User: What surface does this nanobody cover on its target, a PaaI family thioesterase from an Alphaproteobacteria bacterium?

Target: MTTAARPAPAGYTAVFGETGFNKYVGPVWQSPDKAEFLFDVGDIHLNGGQALHGGMAMALADIVMGCSVRDALEGATAMTISLNCDLIGPARLGDRIRGEATITRRTRSIVFISCALTVEGKPILTATGIWKILGTE

Starting nanobody: QVQLQESGGGLVQPGGSLRLSCIASGRTDSLSRMGWFRQVPGKERTFVSGIELIGDTTYYVNSVKGRFTISRDRAKNTVYLQMNSLKPEDTAVYYCAARPFLSSWRYWGQGTQVTVSS

In silico complex, binder last:
């Protein structure tokens, strides 16, 4: 039995490219203010216990933080140096995960960023990350 | 608790300019972003521009990129929206908004009217 696709809220746009992993896991929606991300948990994202796979939660954190960094850098590229996640609550089939990230410090070549994922206001993941801005030498 | 006070709205001709100001007071050290939304009567409030209070990264809806500039004066706890090349479709009530860290847009001003007409 397939899960019915939820529509994106008005004004949200897809942030996934049409390549490999991002295409496979399905859409991540981003709000017009660039601050909020939405993701709907489907069958392929579950672990053997019928909850969101921890690896998928971490991948979503990487997507959320990476997109936020790229948005902030408008035109510059950046690469992940460090991603540190605490998996603190479950998500289940059909849940809509809300993600957001905040840049906590930015230097000429480094972005420090934090991230939270929630379902209906309850936290499922917190994370910190470090991105290197390329081409600043 | 955070309170926001907008100013700088008014009537201007197409092609003209206005500068909006928003002064934040109260517990502002918990905020991650400030920004501007606008609302045309009978429609939902929509995002215009935002600024991160750490690092000053700016964001704009596509329809205002290149025409509007958001900035801030850290010492005065004030955020500005410089609106250039104004068009009749920019006519709206403009609201200042603020969001705490890892939260939604929680605090709102009372709004200031911008009218662009010949």
């Amino acid at each position: 039995m397939t899960t019915a696709a939820r529509p994106a809220p008005a004004g949200y746009t897809a942030v996934f490219g049409e390549t490999g992993f991002n295409k496979y896991v399905g859409p991540v929606w981003q709000s017009p203010d660039k601050a909020e991300f939405l993701f709907d948990v489907g069958d392929i994202h579950l672990n053997g216990g019928q909850a969101l796979h921890g690896g998928m939660a971490m991948a979503l954190a990487d997507i959320v933080m990476g997109c936020s960094v790229r948005d902030a850098l408008e035109g510059a590229t950046a690469m992940t140096i460090s991603l540190n996640c605490d998996l603190i609550g479950p998500a289940r089939l059909g849940d809509r995960i809300r993600g957001e990230a905040t840049i906590t410090r930015r230097t000429r070549s480094i972005v420090f960023i934090s991230c939270a994922l929630t379902v209906e206001g309850k936290p499922i993941l917190t994370a910190t990350g470090i991105w290197k801005i390329l081409g600043t030498e | 608790q955070v309170q926001l006070q907008e100013s700088g709205g008014g009537l201007v001709q197409p092609g003209g300019s206005l500068r909006l100001s928003c002064i934040a007071s109260g517990r502002t050290d918990s905020l991650s972003r400030m920004g501007w939304f606008r609302q045309v009567p009978g429609k939902e409030r929509t995002f215009v521009s935002g600024i991160e209070l750490i690092g000053d990264t700016t964001y704009y809806v596509n329809s205002v990129k290149g025409r509007f500039t958001i900035s801030r004066d850290r010492a005065k706890n004030t955020v500005y929206l410089q609106m250039n090349s104004l068009k009749p479709e920019d006519t709206a009530v403009y609201y200042c908004a603020a969001r705490p860290f890892l939260s939604s847009w929680r605090y709102w001003g009372q709004g200031t009217q911008v009218t662009v007409s010949s």

Reply: It covers a stretch of strand around target E100 to T104, neighbouring A116, the loop from P32 to A35, and the edge of a helix at A72. Numbering is sequential along each chain, with no antibody scheme. All structures and changes in binding here come from computation, not measurement.

User: What does E52M do in the binder's CDR2?

Reply: It is predicted to improve binding greatly and becomes the running best. The glutamate only grazes target I103, whereas methionine packs against T102 and I103, probably suiting this uncharged patch better. Binder R33 also trades its hydrogen bond to the target D33 backbone for one to the A101 backbone and a salt bridge with E100. Binder Y59 gains contact with target D71.

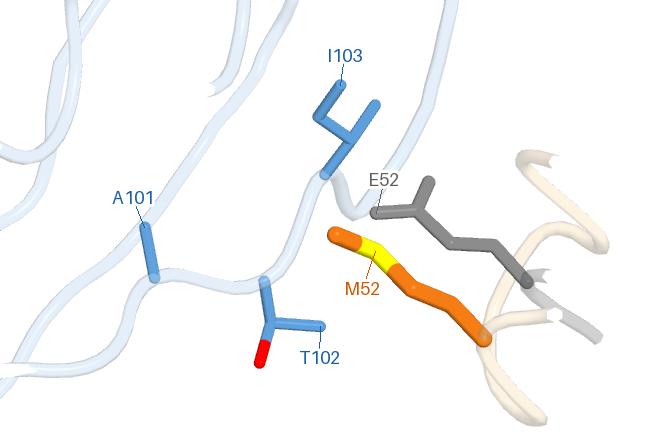
E52M beside target A101, T102 and I103, with the old side chain gray, the new one orange and target residues blue. Only one of the repeated predictions is pictured each time, with dashes for its possible hydrogen bonds; the text follows the consensus of the predictions, so the two can differ.

User: What about Y59D+R99I, in CDR2 and CDR3?

Reply: The modelled interaction gets far weaker, so the pair is dropped. In the running best, binder Y59 rests on target K34, D71 and A72, while binder R99 touches A35 and forms a salt bridge with E100. The variant has no reliable pose, but losing both a ring and a complementary charge is a plausible cause.

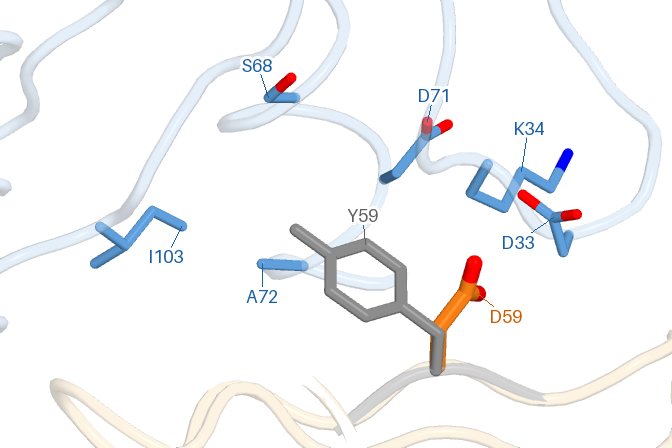
Y59D laid onto the earlier pose, near target K34, D71 and A72.

User: How does I54V+T57P fare in CDR2?

Reply: It is predicted to destabilize the complex severely and is discarded. Valine keeps target T102 and adds T104, and proline moves position 57 from target A72 to I103. Meanwhile, binder L102 loses target G99 and A116. Proline may distort the loop, though the two effects cannot be separated.

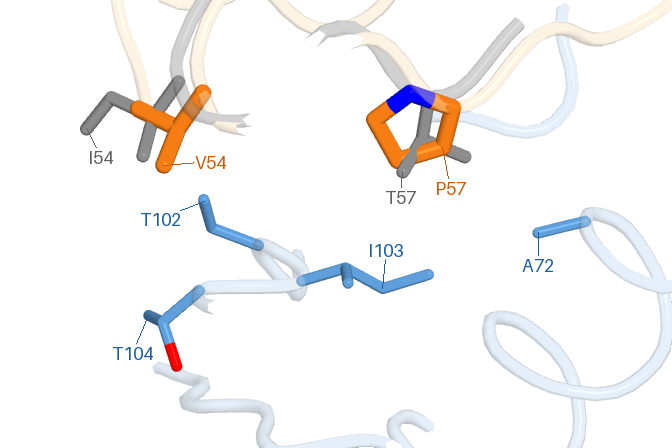
I54V+T57P with target A72, T102, I103 and T104.

User: And Y59N?

Reply: This substitution is expected to reduce affinity, so tyrosine stays. Asparagine makes a hydrogen bond to the target D33 backbone but gives up the packing on K34, D71 and A72. That bond apparently cannot replace a broad aromatic surface.

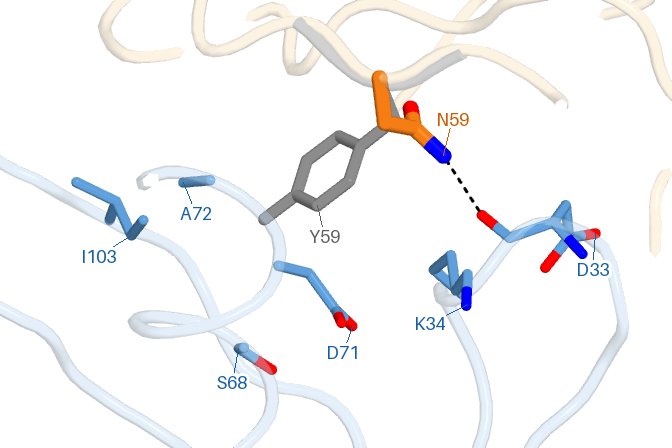
Y59N among target D33, K34, D71 and A72.

User: What happens with R33G+Y59L, in CDR1 and CDR2?

Reply: Binding is predicted to be badly impaired, and neither is kept. Glycine removes the side chain that reaches target A35, E100 and A101, while leucine replaces the ring lying on K34. The variant cannot be placed with confidence, so its contacts are unknown.

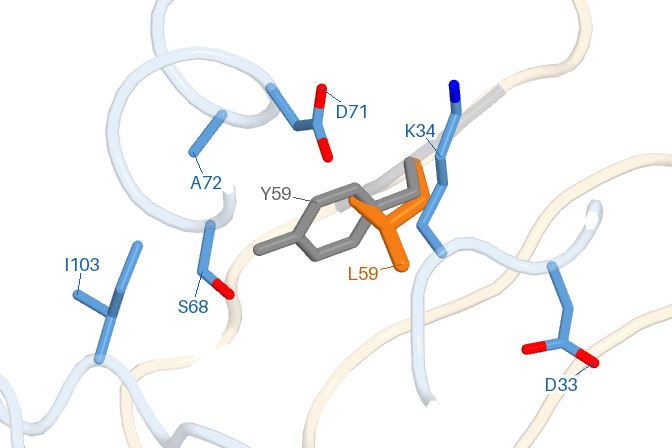
Y59L laid onto the earlier pose, near target K34, D71 and A72.

User: How about G55H+T57V in CDR2?

Reply: The modelled interaction gets weaker, leaving the running best unchanged. Glycine barely reaches target I103 and T104; histidine packs on I103, R105 and R106 and bonds to the R106 backbone. Valine keeps target A72 and adds I103. However, binder R33 loses its hydrogen bond to target A101, which may outweigh these additions.

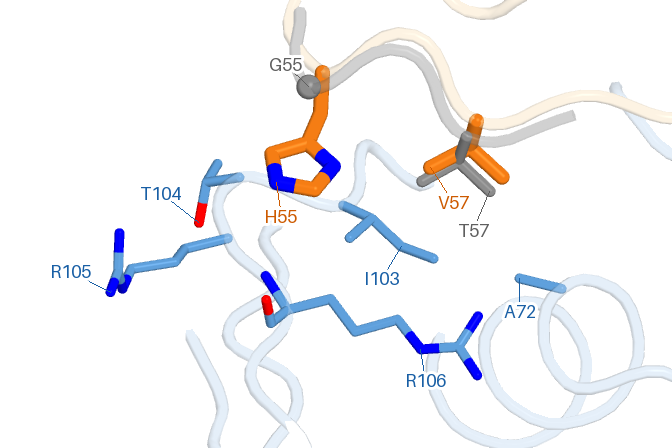
G55H+T57V with target A72, I103, R105 and R106.

User: What does R33G+T57D give?

Reply: A large drop in affinity is expected, and the pair is set aside. No trustworthy pose emerges. Glycine again removes the salt bridge to target E100, and aspartate puts a charge where threonine meets nonpolar target A72. Either could contribute.

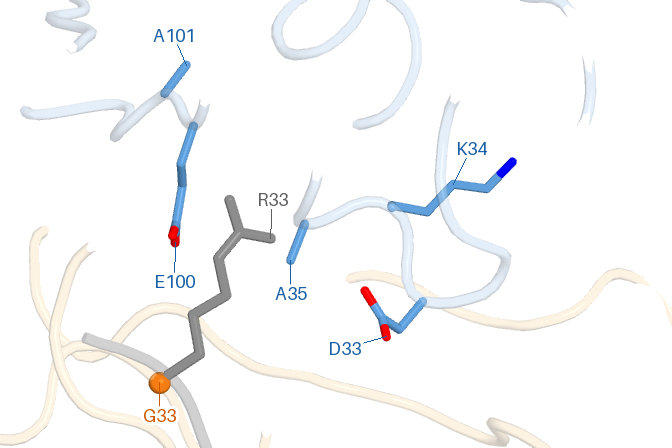
R33G laid onto the earlier pose, near target A35, E100 and A101.

User: What about T57I+R99K?

Reply: Together they are predicted to stabilize the complex, and both join E52M in the running best. Isoleucine packs on target I103 instead of A72. Lysine keeps the arginine's contact with target A35 and salt bridge with E100. Binder framework residue F37 gains target D33 and binder I54 gains T104, while Y59 loses D71. This round alone cannot assign the credit.

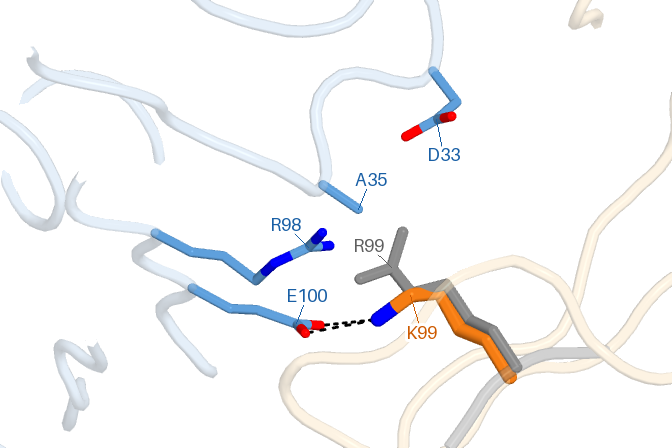
R99K beside target D33, A35, R98 and E100.

User: And T58I+F101M, in CDR2 and CDR3?

Reply: The pair is predicted to impair binding and is not carried forward. Position 58 only brushes target A72 with either side chain. Binder F101 packs on target E100 and A116, but methionine keeps only E100, making the lost ring the likelier cause.

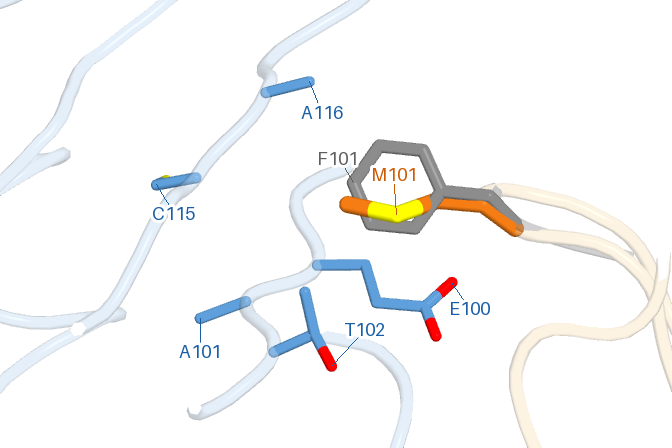
F101M near target E100, T102 and A116.

User: What does W105Y do in CDR3?

Reply: It weakens the modelled interaction, so tryptophan remains. Both rings pack against target D33, but only tryptophan makes a hydrogen bond to it. Its ring NH seems better placed for that than the tyrosine hydroxyl.

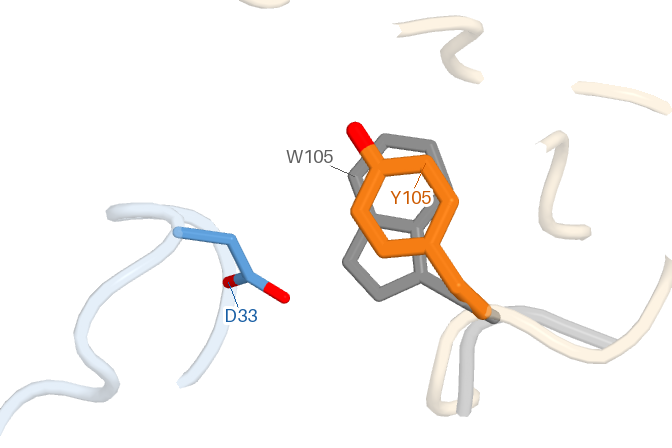
W105Y next to target D33.

User: How does G55P+Y59R turn out?

Reply: The complex is predicted to be greatly destabilized, and both are dropped. With no dependable pose, the reasons are tentative. Proline restricts the backbone where glycine skims target I103 and T104, and arginine brings a like charge toward target K34, where tyrosine packs.

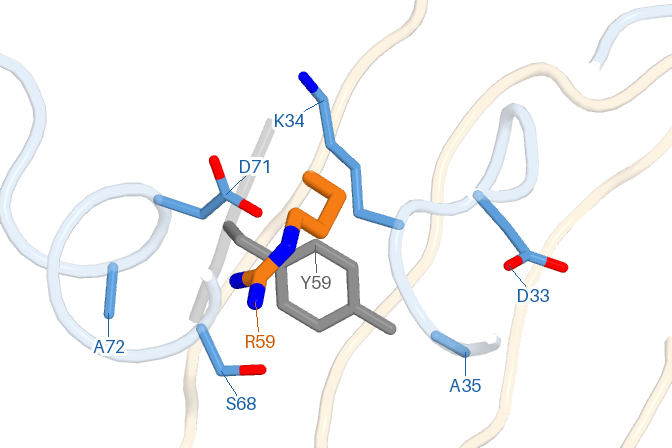
Y59R near target K34, D71 and A72.

User: What about G55S+I57F?

Reply: Affinity is expected to fall, so the running best stands. Serine bonds to the target I103 backbone and packs on T104, and phenylalanine adds target A72 to the I103 contact. Yet binder F37 loses target D33 and binder I54 loses T102, suggesting that the added bulk shifts the nanobody.

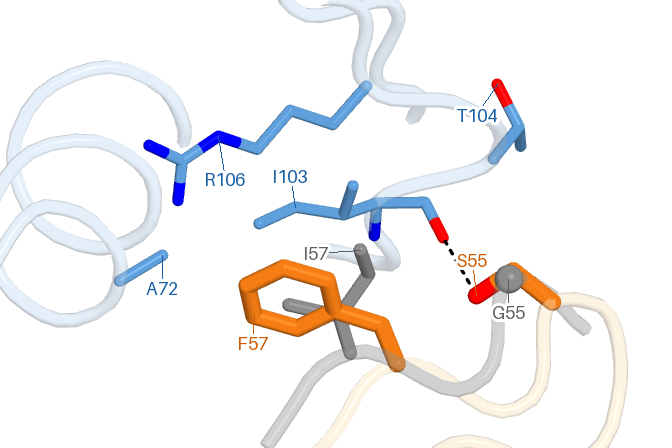
G55S+I57F with target A72, I103 and T104.

User: And R33K+F101S?

Reply: The modelled interaction becomes much weaker, and neither is retained. Lysine keeps the charge but may not span target E100 and the A101 backbone as arginine does. Serine removes the ring on target E100 and A116. The pose is too uncertain to check either idea.

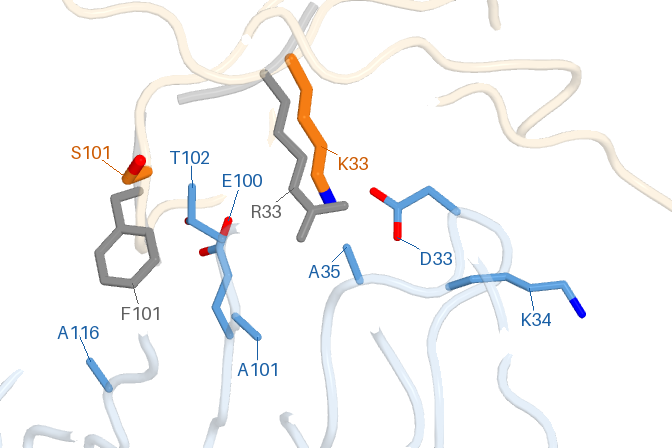
R33K+F101S near target A35, E100, A101 and A116.

User: What does I54R do?

Reply: Predicted binding is essentially unchanged, and isoleucine stays. It packs on target T102 and T104, while arginine touches only T104. The position seems tolerant, perhaps because arginine's long stem can pack while its charge stays in water.

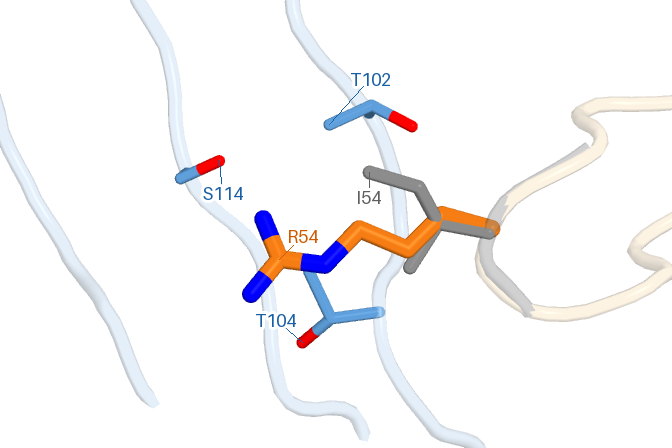
I54R beside target T102 and T104.

User: How about R33H?

Reply: It is predicted to impair binding severely and is discarded. Histidine still touches target A35 and makes a hydrogen bond to E100, but the salt bridge and the A101 backbone bond disappear. Binder F37 and I54 also lose target D33 and T104 respectively, though I57 gains A72. Arginine's reach and charge both appear to matter.

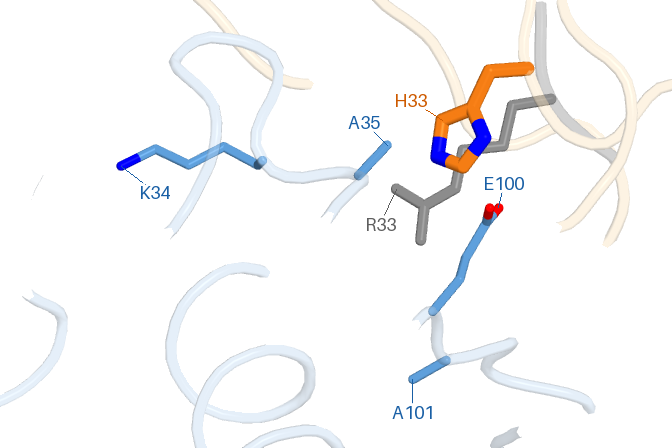
R33H with target A35, E100 and A101.

User: What happens with F101H?

Reply: It is expected to reduce affinity, so phenylalanine is kept. Like methionine, histidine holds target E100 but loses A116. Neighbouring binder L102 also gives up target R98 and G99 while gaining T118. A larger, nonpolar ring probably bridges these strands better.

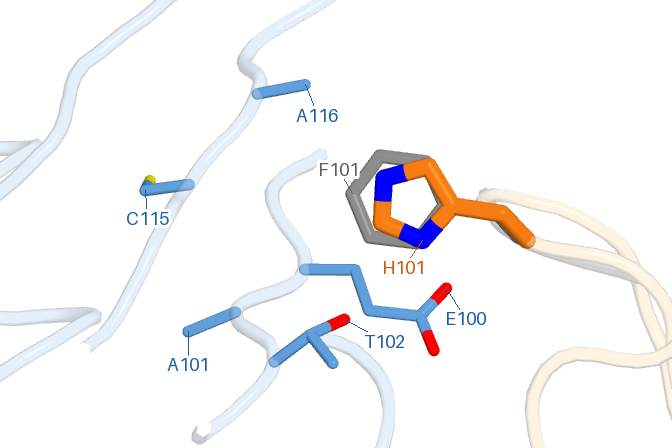
F101H near target E100, T102 and A116.

User: And I57T?

Reply: The modelled interaction stays about the same, and the running best keeps isoleucine. Both branched side chains pack on target I103. Since this reverses T57I at no clear cost, R99K probably accounts for that pair's gain, although its own similar contacts do not show why.

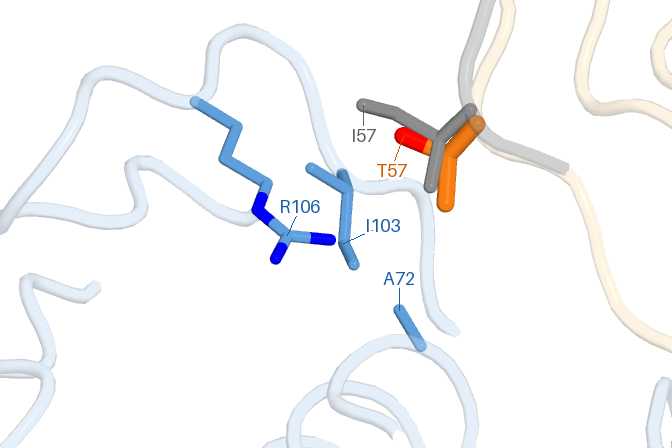
I57T beside target A72, I103 and R106.

User: What does I57W do?

Reply: It is predicted to destabilize the complex and is not adopted. Tryptophan keeps target I103 and extends to R105 and R106. The extra contacts do not explain the decline, though the ring may be too bulky here.

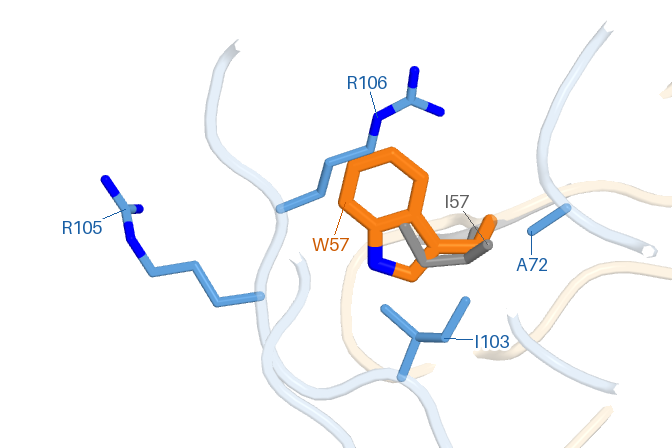
I57W with target I103, R105 and R106.

User: Which design is best overall?

Reply: The one carrying E52M+T57I+R99K. It is predicted to bind far better than the start, and its interface is modelled with confidence.

Final nanobody: QVQLQESGGGLVQPGGSLRLSCIASGRTDSLSRMGWFRQVPGKERTFVSGIMLIGDITYYVNSVKGRFTISRDRAKNTVYLQMNSLKPEDTAVYYCAAKPFLSSWRYWGQGTQVTVSS

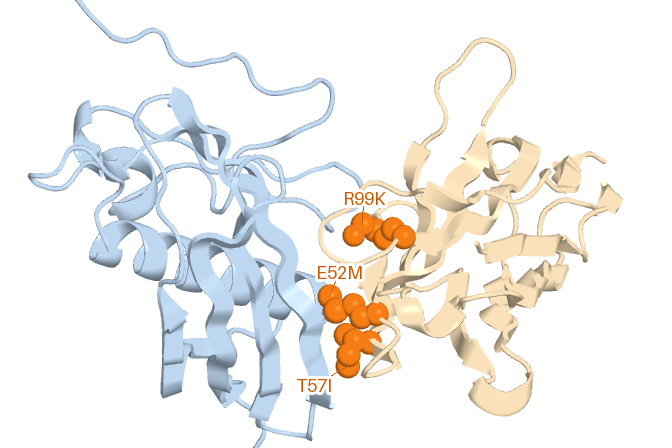
The whole final complex, with the target pale blue, the binder pale orange and side chains that differ from the start as orange spheres.

User: So what does this target want from a binder?

Reply: The predictions favor positive charges around target E100: arginine at binder 33, which also reaches the A101 backbone, and probably lysine over arginine at 99. Beside them, they favor methionine at 52 against target T102 and I103, and a compact branched side chain at 57. Binder 54 accepts isoleucine or arginine.

They also favor keeping binder Y59 on target K34, F101 on E100 and A116, and W105 bonded to D33. Binder F37 and F47 on the target loop and L102 along the strand complete the interface, but are never varied.

The models argue against replacing R33, swapping those tested rings for smaller side chains, returning glutamate to 52, or putting a large ring at 57. Prolines in CDR2 and replacements for G55 also fare poorly, though only as parts of pairs. Extra contacts at the rim are no guarantee of better predicted binding, especially when central ones are lost.